Biochemist: The target is a DUF503 domain-containing protein from a Marinimicrobia bacterium: MAVGILHLELRLLSPRSLKEKRSILKPLKNYLQKTHGVSVAEVEHQDSWQLTGLEIALVSNDRSFLQTALSQLSRSLENKFPVMLSREQVELR

The starting antibody Fv is: VH: EVQLVESGAEVKKPGSSVKVSCMASGGSFSDYAYSWVRQAPGQGLEWMGGILPLFDYTNYAQKFQGRVTITADASTSTVYMELSSLRSEDTAVYYCARVLEGGGTGVTELAFDVWGQGTTVTVSS VL: QSALTQPASLSGSPGQSITISCSGSSSFNIGFGIVSWYQQHPGKAPKLIIYDDNKRPSGVSDRLSGSKSGTTASLTISGLQAEDEADYYCSSDPLIGPPVFGGGTKLTVL

Predicted complex (target, then binder):
């Protein structure tokens, strides 16, 4: 049994206020939470219009699966939301 | 009470373009994502692309990339879909649809709670 | 070929229960995606009947239920009625790959 943690920094495209940032992040966090087995929290850049730091957790007994699945989450976000990936790190525990 | 009202039926020649409009009423236009879905005669539903109007952010199905353009005009609460280089295979009913609010979903989620009535586009030589 | 597989047709008698399957593949894993279901009567726009795998919008009968297990989603209609005769589509926006509809199932009530 392992816990994978995806440390993710996203640059948000186009928001001009914290209200507009929330209009991107709320749907994004809900999308992640609907994915089976993941938990998500914003952990950095809460007061920035243009950046967010997220931590995303997934539990599995297959460490290779965790690495692959968490790496694919970040690509999914770039395809589905107006964001760009700036940092990505997968940590297995 | 949200409604989506689409523009009228179109008859087009191969090689031309069509632009279908979809006007939203009864809600906050910019708080939602919208998609275009088509259905050829006797066939299933096919997602073409979507837009998040607040940010003018679009995503297109690979099949239509380069031929489809989805735009929005917040001042008229209207979403548009333009399909170029029309072929007979593009004969279909074109629906606009609104992504369900409250799920917090992006432009690509396929949970559409409100649909337009459909616009028939016929491409014939 | 469709990334989401549904049976092309099913039939049932009034009062019976039927289940419509919607299966992904190894390259289209609906287990990480969100599944919705639509009902479409002839000449009409589709109507959302199930979202978030198993939730019903307001005004949708509790005879309709959705579930998802592994790479397969299911729509079950209990107490089948003539008005249930329609086309049914599943849809998914998977973690990897494009958002899609299933090929559709024509349900006939005999």
């Amino acid at each position: 049994m392992a816990v994978g943690i995806l440390h993710l920094e996203l640059r948000l495209l186009s928001p001009r206020s914290l209200k507009e940032k929330r209009s991107i992040l709320k749907p994004l966090k809900n999308y992640l939470q609907k994915t089976h087995g993941v938990s998500v929290a914003e952990v950095e850049h809460q007061d920035s219009w243009q950046l967010t730091g997220l931590e995303i957790a997934l539990v599995s007994n297959d460490r290779s699966f965790l690495q692959t699945a968490l790496s694919q989450l970040s690509r999914s976000l770039e395809n589905k939301f107006p964001v760009m990936l700036s940092r990505e790190q997968v940590e297995l525990r | 009470e949200v409604q989506l009202v689409e523009s009228g039926a179109e008859v087009k020649k191969p090689g031309s373009s069509v632009k279908v409009s979809c006007m939203a009423s009864g809600g906050s236009f910019s708080d939602y994502a919208y998609s275009w879905v088509r259905q050829a005669p006797g066939q299933g539903l096919e997602w073409m692309g979507g837009i998040l109007p607040l940010f003018d952010y679009t995503n297109y199905a690979q099949k239509f990339q380069g031929r489809v353009t989805i735009t929005a005009d917040a001042s008229t609460s209207t979403v548009y879909m333009e399909l170029s280089s029309l072929r007979s295979e593009d004969t279909a009913v074109y629906y606009c649809a609104r992504v369900l609010e409250g799920g917090g979903t992006g432009v690509t989620e396929l949970a559409f709670d409100v649909w337009g009535q459909g616009t028939t586009v016929t491409v014939s030589s | 070929q469709s990334a989401l597989t549904q049976p092309a047709s099913l039939s049932g008698s009034p009062g019976q229960s039927i289940t419509i399957s919607c299966s992904g593949s190894s390259s289209f894993n609906i287990g990480f995606g969100i599944v919705s279901w639509y009902q479409q009567h002839p000449g009409k726009a589709p109507k959302l009947i199930i979202y978030d795998d198993n939730k019903r919008p307001s005004g949708v009968s509790d005879r309709l239920s959705g579930s998802k297990s592994g790479t397969t989603a299911s729509l079950t209609i209990s107490g089948l009625q003539a008005e249930d005769e329609a086309d049914y589509y599943c849809s998914s926006d998977p973690l990897i790959g494009p958002p899609v509809f299933g090929g559709g199932t024509k349900l006939t009530v005999l």

Where do they meet?

Structural biologist: Mainly on the target's helices and adjoining loops, around Lys34, Phe65 to Ser76, and Asn79 to Pro82. HC and LC mark the antibody's heavy and light chains, each numbered sequentially. All structures and outcomes here are computed, with no experiment behind them.

Biochemist: How would HC Tyr57Arg change the interaction?

Structural biologist: It is predicted to weaken it greatly. In CDR-H2, Tyr57 rests against target Phe81 and Pro82 and hydrogen-bonds to the backbone of Glu78 and Phe81. The mutant has no reliable pose; a flexible cation probably suits that nonpolar patch poorly.

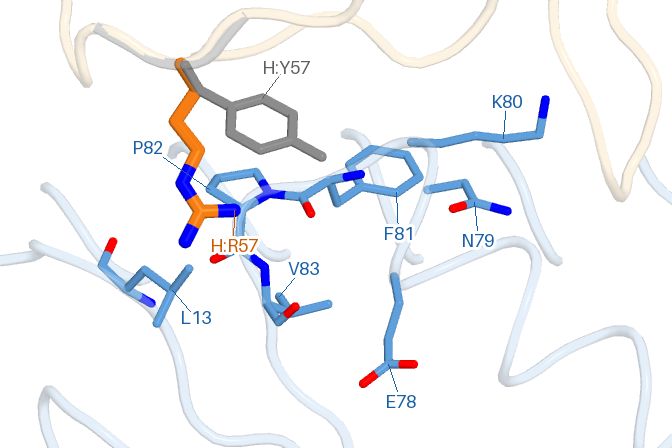
HC Tyr57Arg overlaid on the earlier pose near target Phe81 and Pro82, with the old side chain gray, the new orange and the target blue. Dashes in these pictures mark polar contacts in a single prediction; the text goes by what most predictions agree on, which may be fewer bonds.

Biochemist: I can only afford mutants that improve binding. Does LC Asp52Arg qualify?

Structural biologist: No, predicted binding falls sharply. Asp52, in CDR-L2, forms a salt bridge with target Lys34. Arginine presumably turns attraction into repulsion, and no dependable pose emerges.

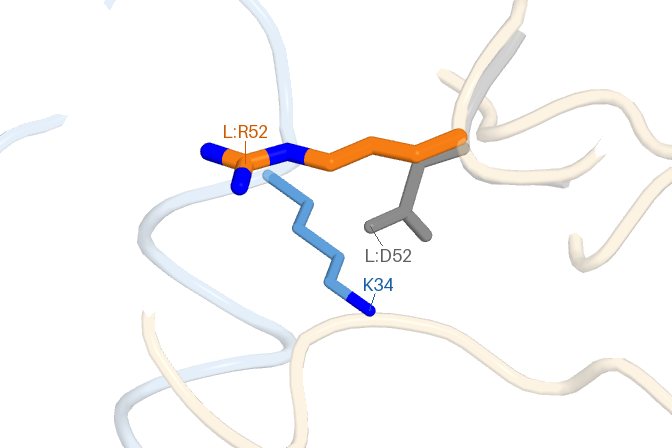
LC Asp52Arg overlaid on the earlier pose beside target Lys34.

Biochemist: True or false: with HC Val107Gln, the antibody binds less well than the running best.

Structural biologist: True, as modelled. Val107, in CDR-H3, only grazes target Lys80, and the mutant's placement is uncertain, so contacts don't explain the drop.

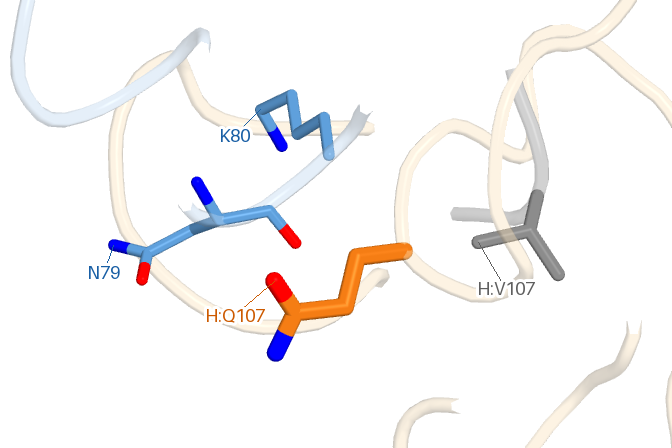
HC Val107Gln overlaid on the earlier pose near target Asn79 and Lys80.

Biochemist: Do HC Tyr57Arg, Asn59Asp and Gly103Ala, with LC Asp53Tyr, make a better binder?

Structural biologist: No, a far worse one is predicted, with no settled pose. HC Asn59 normally hydrogen-bonds to the target's Asn79 backbone, and HC Gly103 uses its backbone to bond to target Lys34; LC Asp53 has no lasting contact. Tyr57Arg is damaging alone, so the others can't be judged.

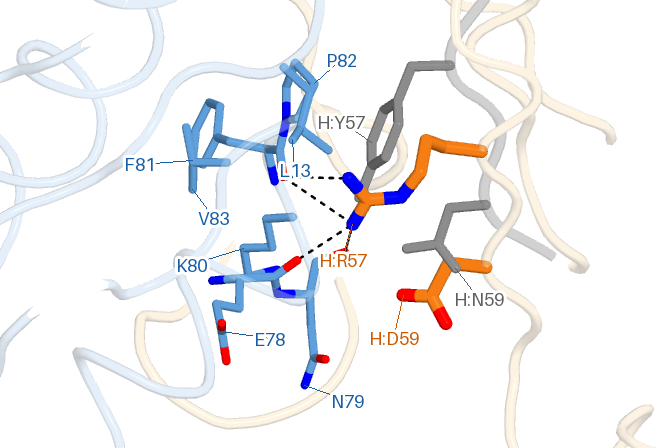
HC Tyr57Arg and Asn59Asp near target Glu78 through Val83.

Biochemist: What would HC Leu52Lys, Phe55Leu and Gly103Thr, plus LC Leu95Phe, do?

Structural biologist: Predicted binding weakens greatly, and the pose becomes unreliable. HC Leu52 and Phe55 normally cover target Pro82, Phe55 also reaching Ile24, while LC Leu95 sits against target Leu73 and Ser76. Disturbing this largely hydrophobic packing may be costly, but no swap is isolated.

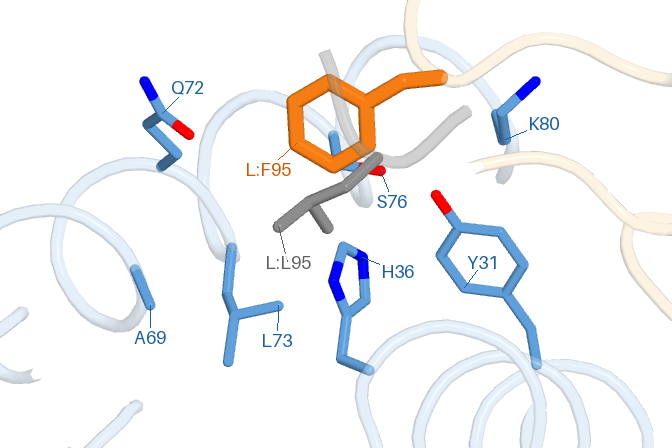
LC Leu95Phe near target Tyr31, Leu73 and Ser76.

Biochemist: Is LC Asp52Ile worth paying for?

Structural biologist: No, expected binding drops steeply, with no trustworthy pose. Isoleucine is neutral, so losing the salt bridge to target Lys34 seems harmful even without repulsion.

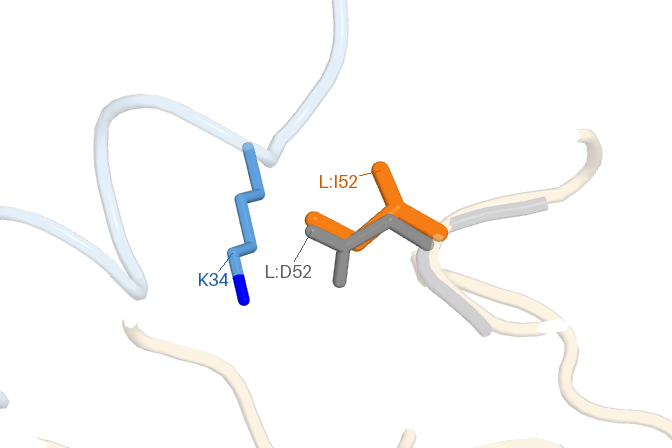
LC Asp52Ile overlaid on the earlier pose beside target Lys34.

Biochemist: True or false: HC Gly103Tyr with LC Asp93Tyr falls short of the running best.

Structural biologist: True, it is predicted to bind less well, and its pose is uncertain. CDR-L3 loses the charge that pairs Asp93 with target Lys80, and a bulky ring replaces the glycine bonded to target Lys34. Either could be responsible.

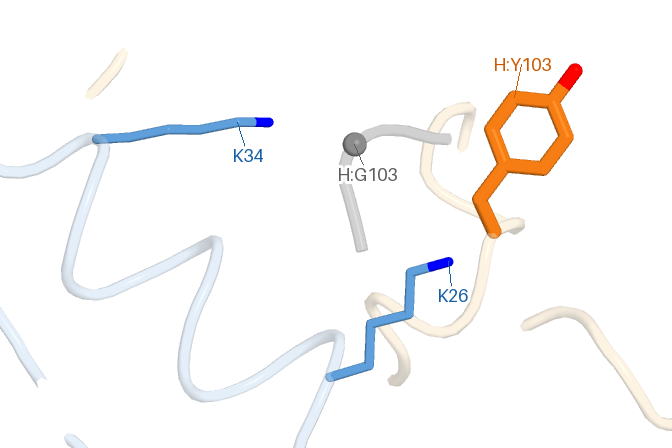
HC Gly103Tyr overlaid on the earlier pose near target Lys26 and Lys34.

Biochemist: Do HC Tyr57Phe, Gly106Met and Ala111Asp, with LC Asp53Asn, improve the binder?

Structural biologist: Yes, in the prediction, and this becomes the running best. HC Phe57 gives up the hydroxyl's hydrogen bonds but stays against target Phe81 and Pro82. HC Met106 lies against target Tyr31, Lys80 and Phe81, where glycine made little contact. The other swapped residues have no lasting target contact, and credit can't be divided.

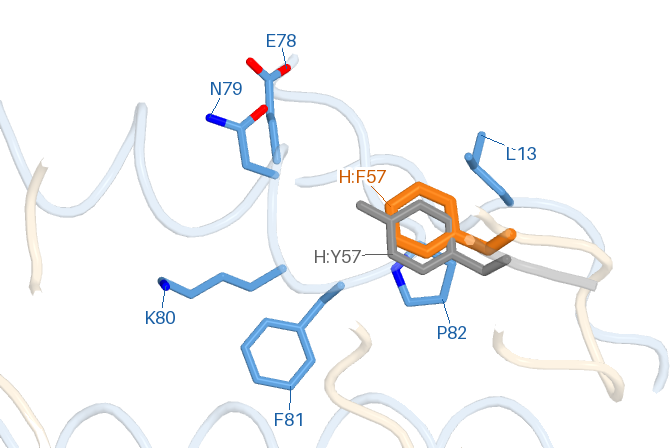
HC Tyr57Phe near target Phe81 and Pro82.

Biochemist: How would reverting one of those, HC Met106Gly, change the interaction?

Structural biologist: It would strengthen it greatly, as modelled, giving a new running best. Methionine's packing disappears, but the backbones of LC Asp93 and Pro94 now hydrogen-bond to target Tyr31, and HC Phe57 reaches target Lys80. The methionine probably obstructs a closer fit, so the previous gain apparently comes from its companion swaps.

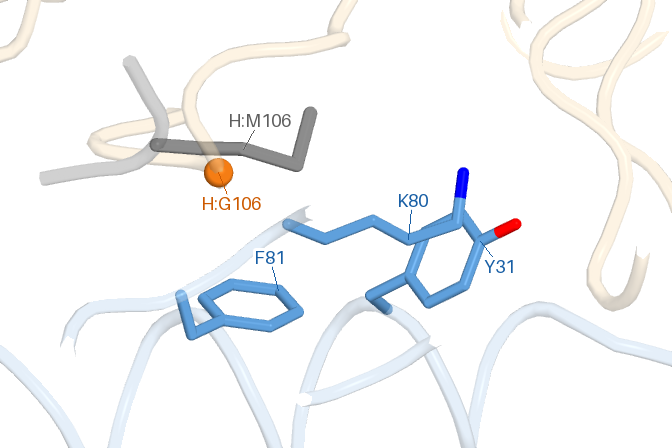
HC Met106Gly near target Tyr31, Lys80 and Phe81.

Biochemist: Does HC Gly103Ser earn a place in my budget?

Structural biologist: No, predicted binding is about flat. Gly103 now just brushes target Pro27. Serine restores this position's backbone hydrogen bond to target Lys34, without evident benefit, so glycine stays.

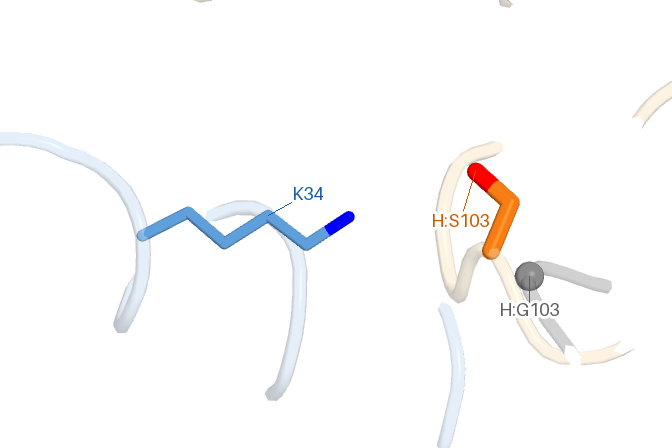
HC Gly103Ser beside target Lys34.

Biochemist: True or false: HC Gly104Ile binds less well than the running best.

Structural biologist: False; it is expected to bind about as well. Isoleucine nestles against target Pro27, which glycine only skims. That contact seems to add little, and the swap isn't kept.

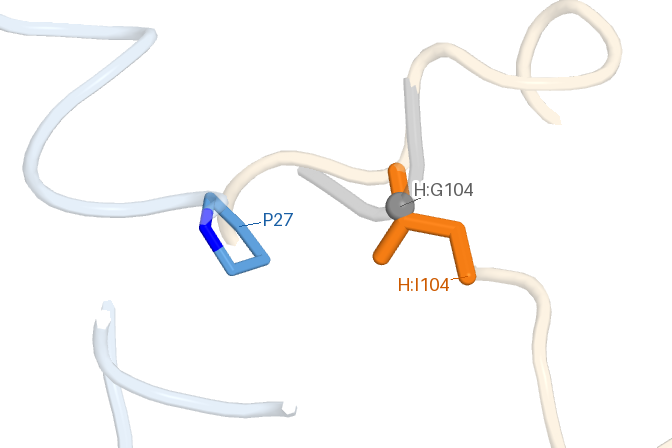
HC Gly104Ile beside target Pro27.

Biochemist: Do HC Glu109Arg and LC Phe32His make a better binder?

Structural biologist: Yes, by prediction, and both join the running best. In CDR-L1, Phe32 contacts target Thr35, Ser60 and Phe65; histidine keeps Phe65 and adds a hydrogen bond to the His36 backbone. LC Phe28 also settles onto target Phe65 and Thr68. HC Glu109 has no lasting contact, while arginine brings a like charge near target Lys34. Histidine looks the likelier contributor, though neither swap appears alone.

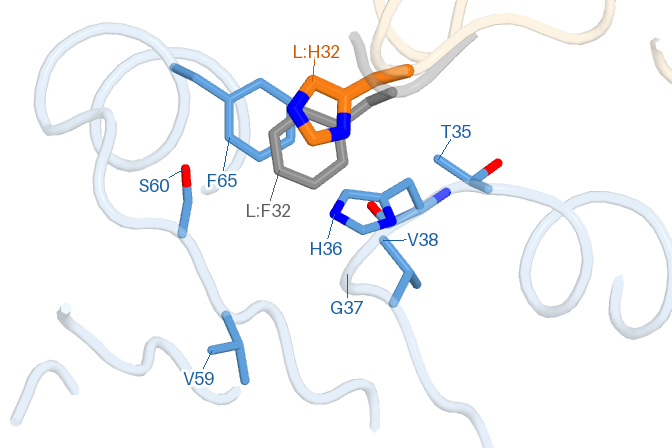
LC Phe32His near target Thr35, His36 and Phe65.

Biochemist: What would HC Leu54Thr and Thr108Trp do to the interaction?

Structural biologist: They are predicted to weaken it. HC Thr108 hydrogen-bonds to target Lys80; tryptophan keeps the packing there but bonds to the target's Asn79 backbone instead, perhaps a poor trade. HC position 54 hardly reaches the target either way, though its share is unknown.

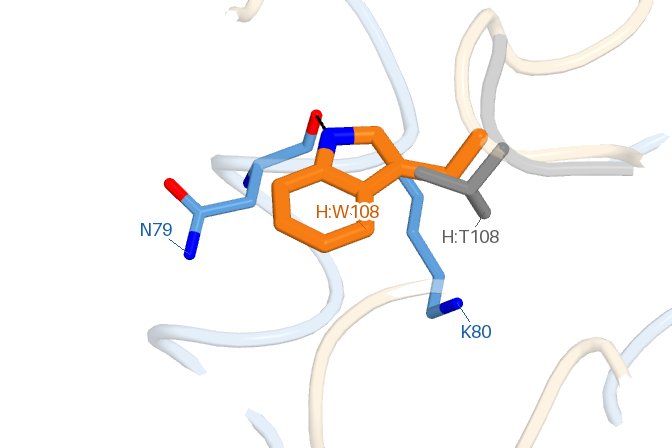
HC Thr108Trp near target Asn79 and Lys80.

Biochemist: Should I spend on HC Leu52Phe and Thr105Ala with LC Asp52Asn and Pro94Ser?

Structural biologist: No, computed binding falls heavily. HC Phe52 loses leucine's contact with target Pro82, which HC Ala105 now touches. LC Ser94 preserves proline's backbone bonds. LC Asn52 still meets target Lys34 but cannot form the salt bridge, which fits the earlier losses there without proving the cause.

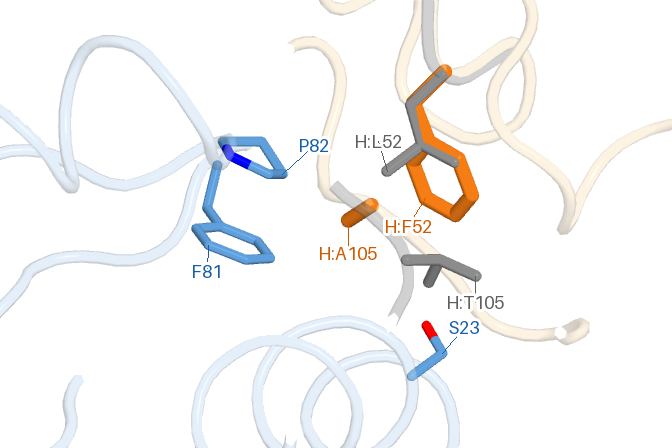
HC Thr105Ala and Leu52Phe near target Ser23, Phe81 and Pro82, with the old binder overlaid on the new pose.

Biochemist: True or false: HC Phe57Tyr with LC Ile34Ala binds less well than the running best.

Structural biologist: True, much less well in the model. HC Tyr57 regains its hydrogen bonds to the target backbone but no longer rests on Asn79 and Lys80. LC Ala34 loses isoleucine's packing against target Tyr31 and Lys34, and LC Phe28 leaves target Phe65. Lost packing may outweigh the bonds, but the swaps aren't separated.

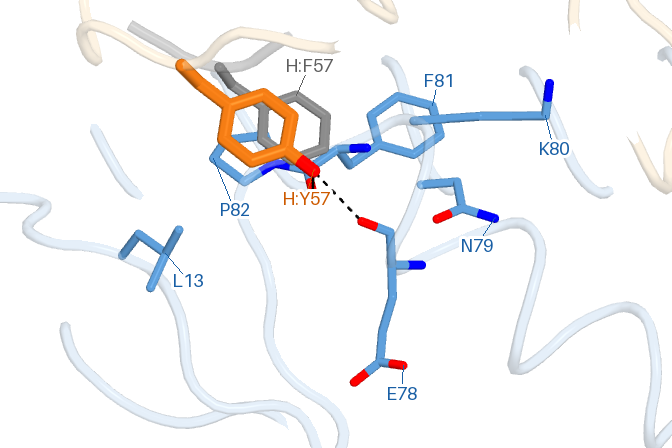
HC Phe57Tyr near target Glu78 through Pro82.

Biochemist: Which design is best overall?

Structural biologist: The one carrying HC Tyr57Phe, Glu109Arg and Ala111Asp with LC Phe32His and Asp53Asn. Its interface is confidently modelled, and it is predicted to bind far better than the start: VH: EVQLVESGAEVKKPGSSVKVSCMASGGSFSDYAYSWVRQAPGQGLEWMGGILPLFDFTNYAQKFQGRVTITADASTSTVYMELSSLRSEDTAVYYCARVLEGGGTGVTRLDFDVWGQGTTVTVSS VL: QSALTQPASLSGSPGQSITISCSGSSSFNIGHGIVSWYQQHPGKAPKLIIYDNNKRPSGVSDRLSGSKSGTTASLTISGLQAEDEADYYCSSDPLIGPPVFGGGTKLTVL

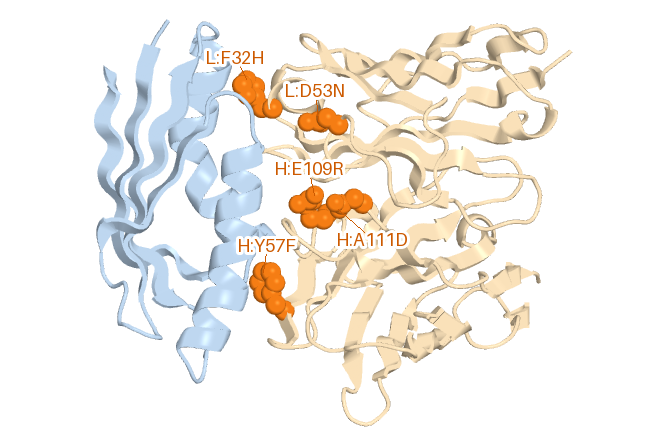
The final complex, with the target pale blue, the binder pale orange and changed side chains as orange spheres.

Biochemist: So what does this target want?

Structural biologist: The predictions favor acidic partners for its lysines: LC Asp52 for Lys34 and, less firmly established, LC Asp93 for Lys80, which HC Thr108 also hydrogen-bonds. They favor nonpolar cover around target Phe81 and Pro82 from HC Leu52, Phe55 and an aromatic ring at 57. LC Ile34, Leu95 and Ile96 supply aliphatic packing along the target's helices, while LC Phe28 and the polar ring of His32 meet target Phe65.

Keep glycine at HC 106, apparently leaving room for CDR-L3 to reach target Tyr31. Avoid arginine at HC 57, glutamine at HC 107 and loss of the charge at LC 52, and expect little from extra contacts at HC 103 or 104.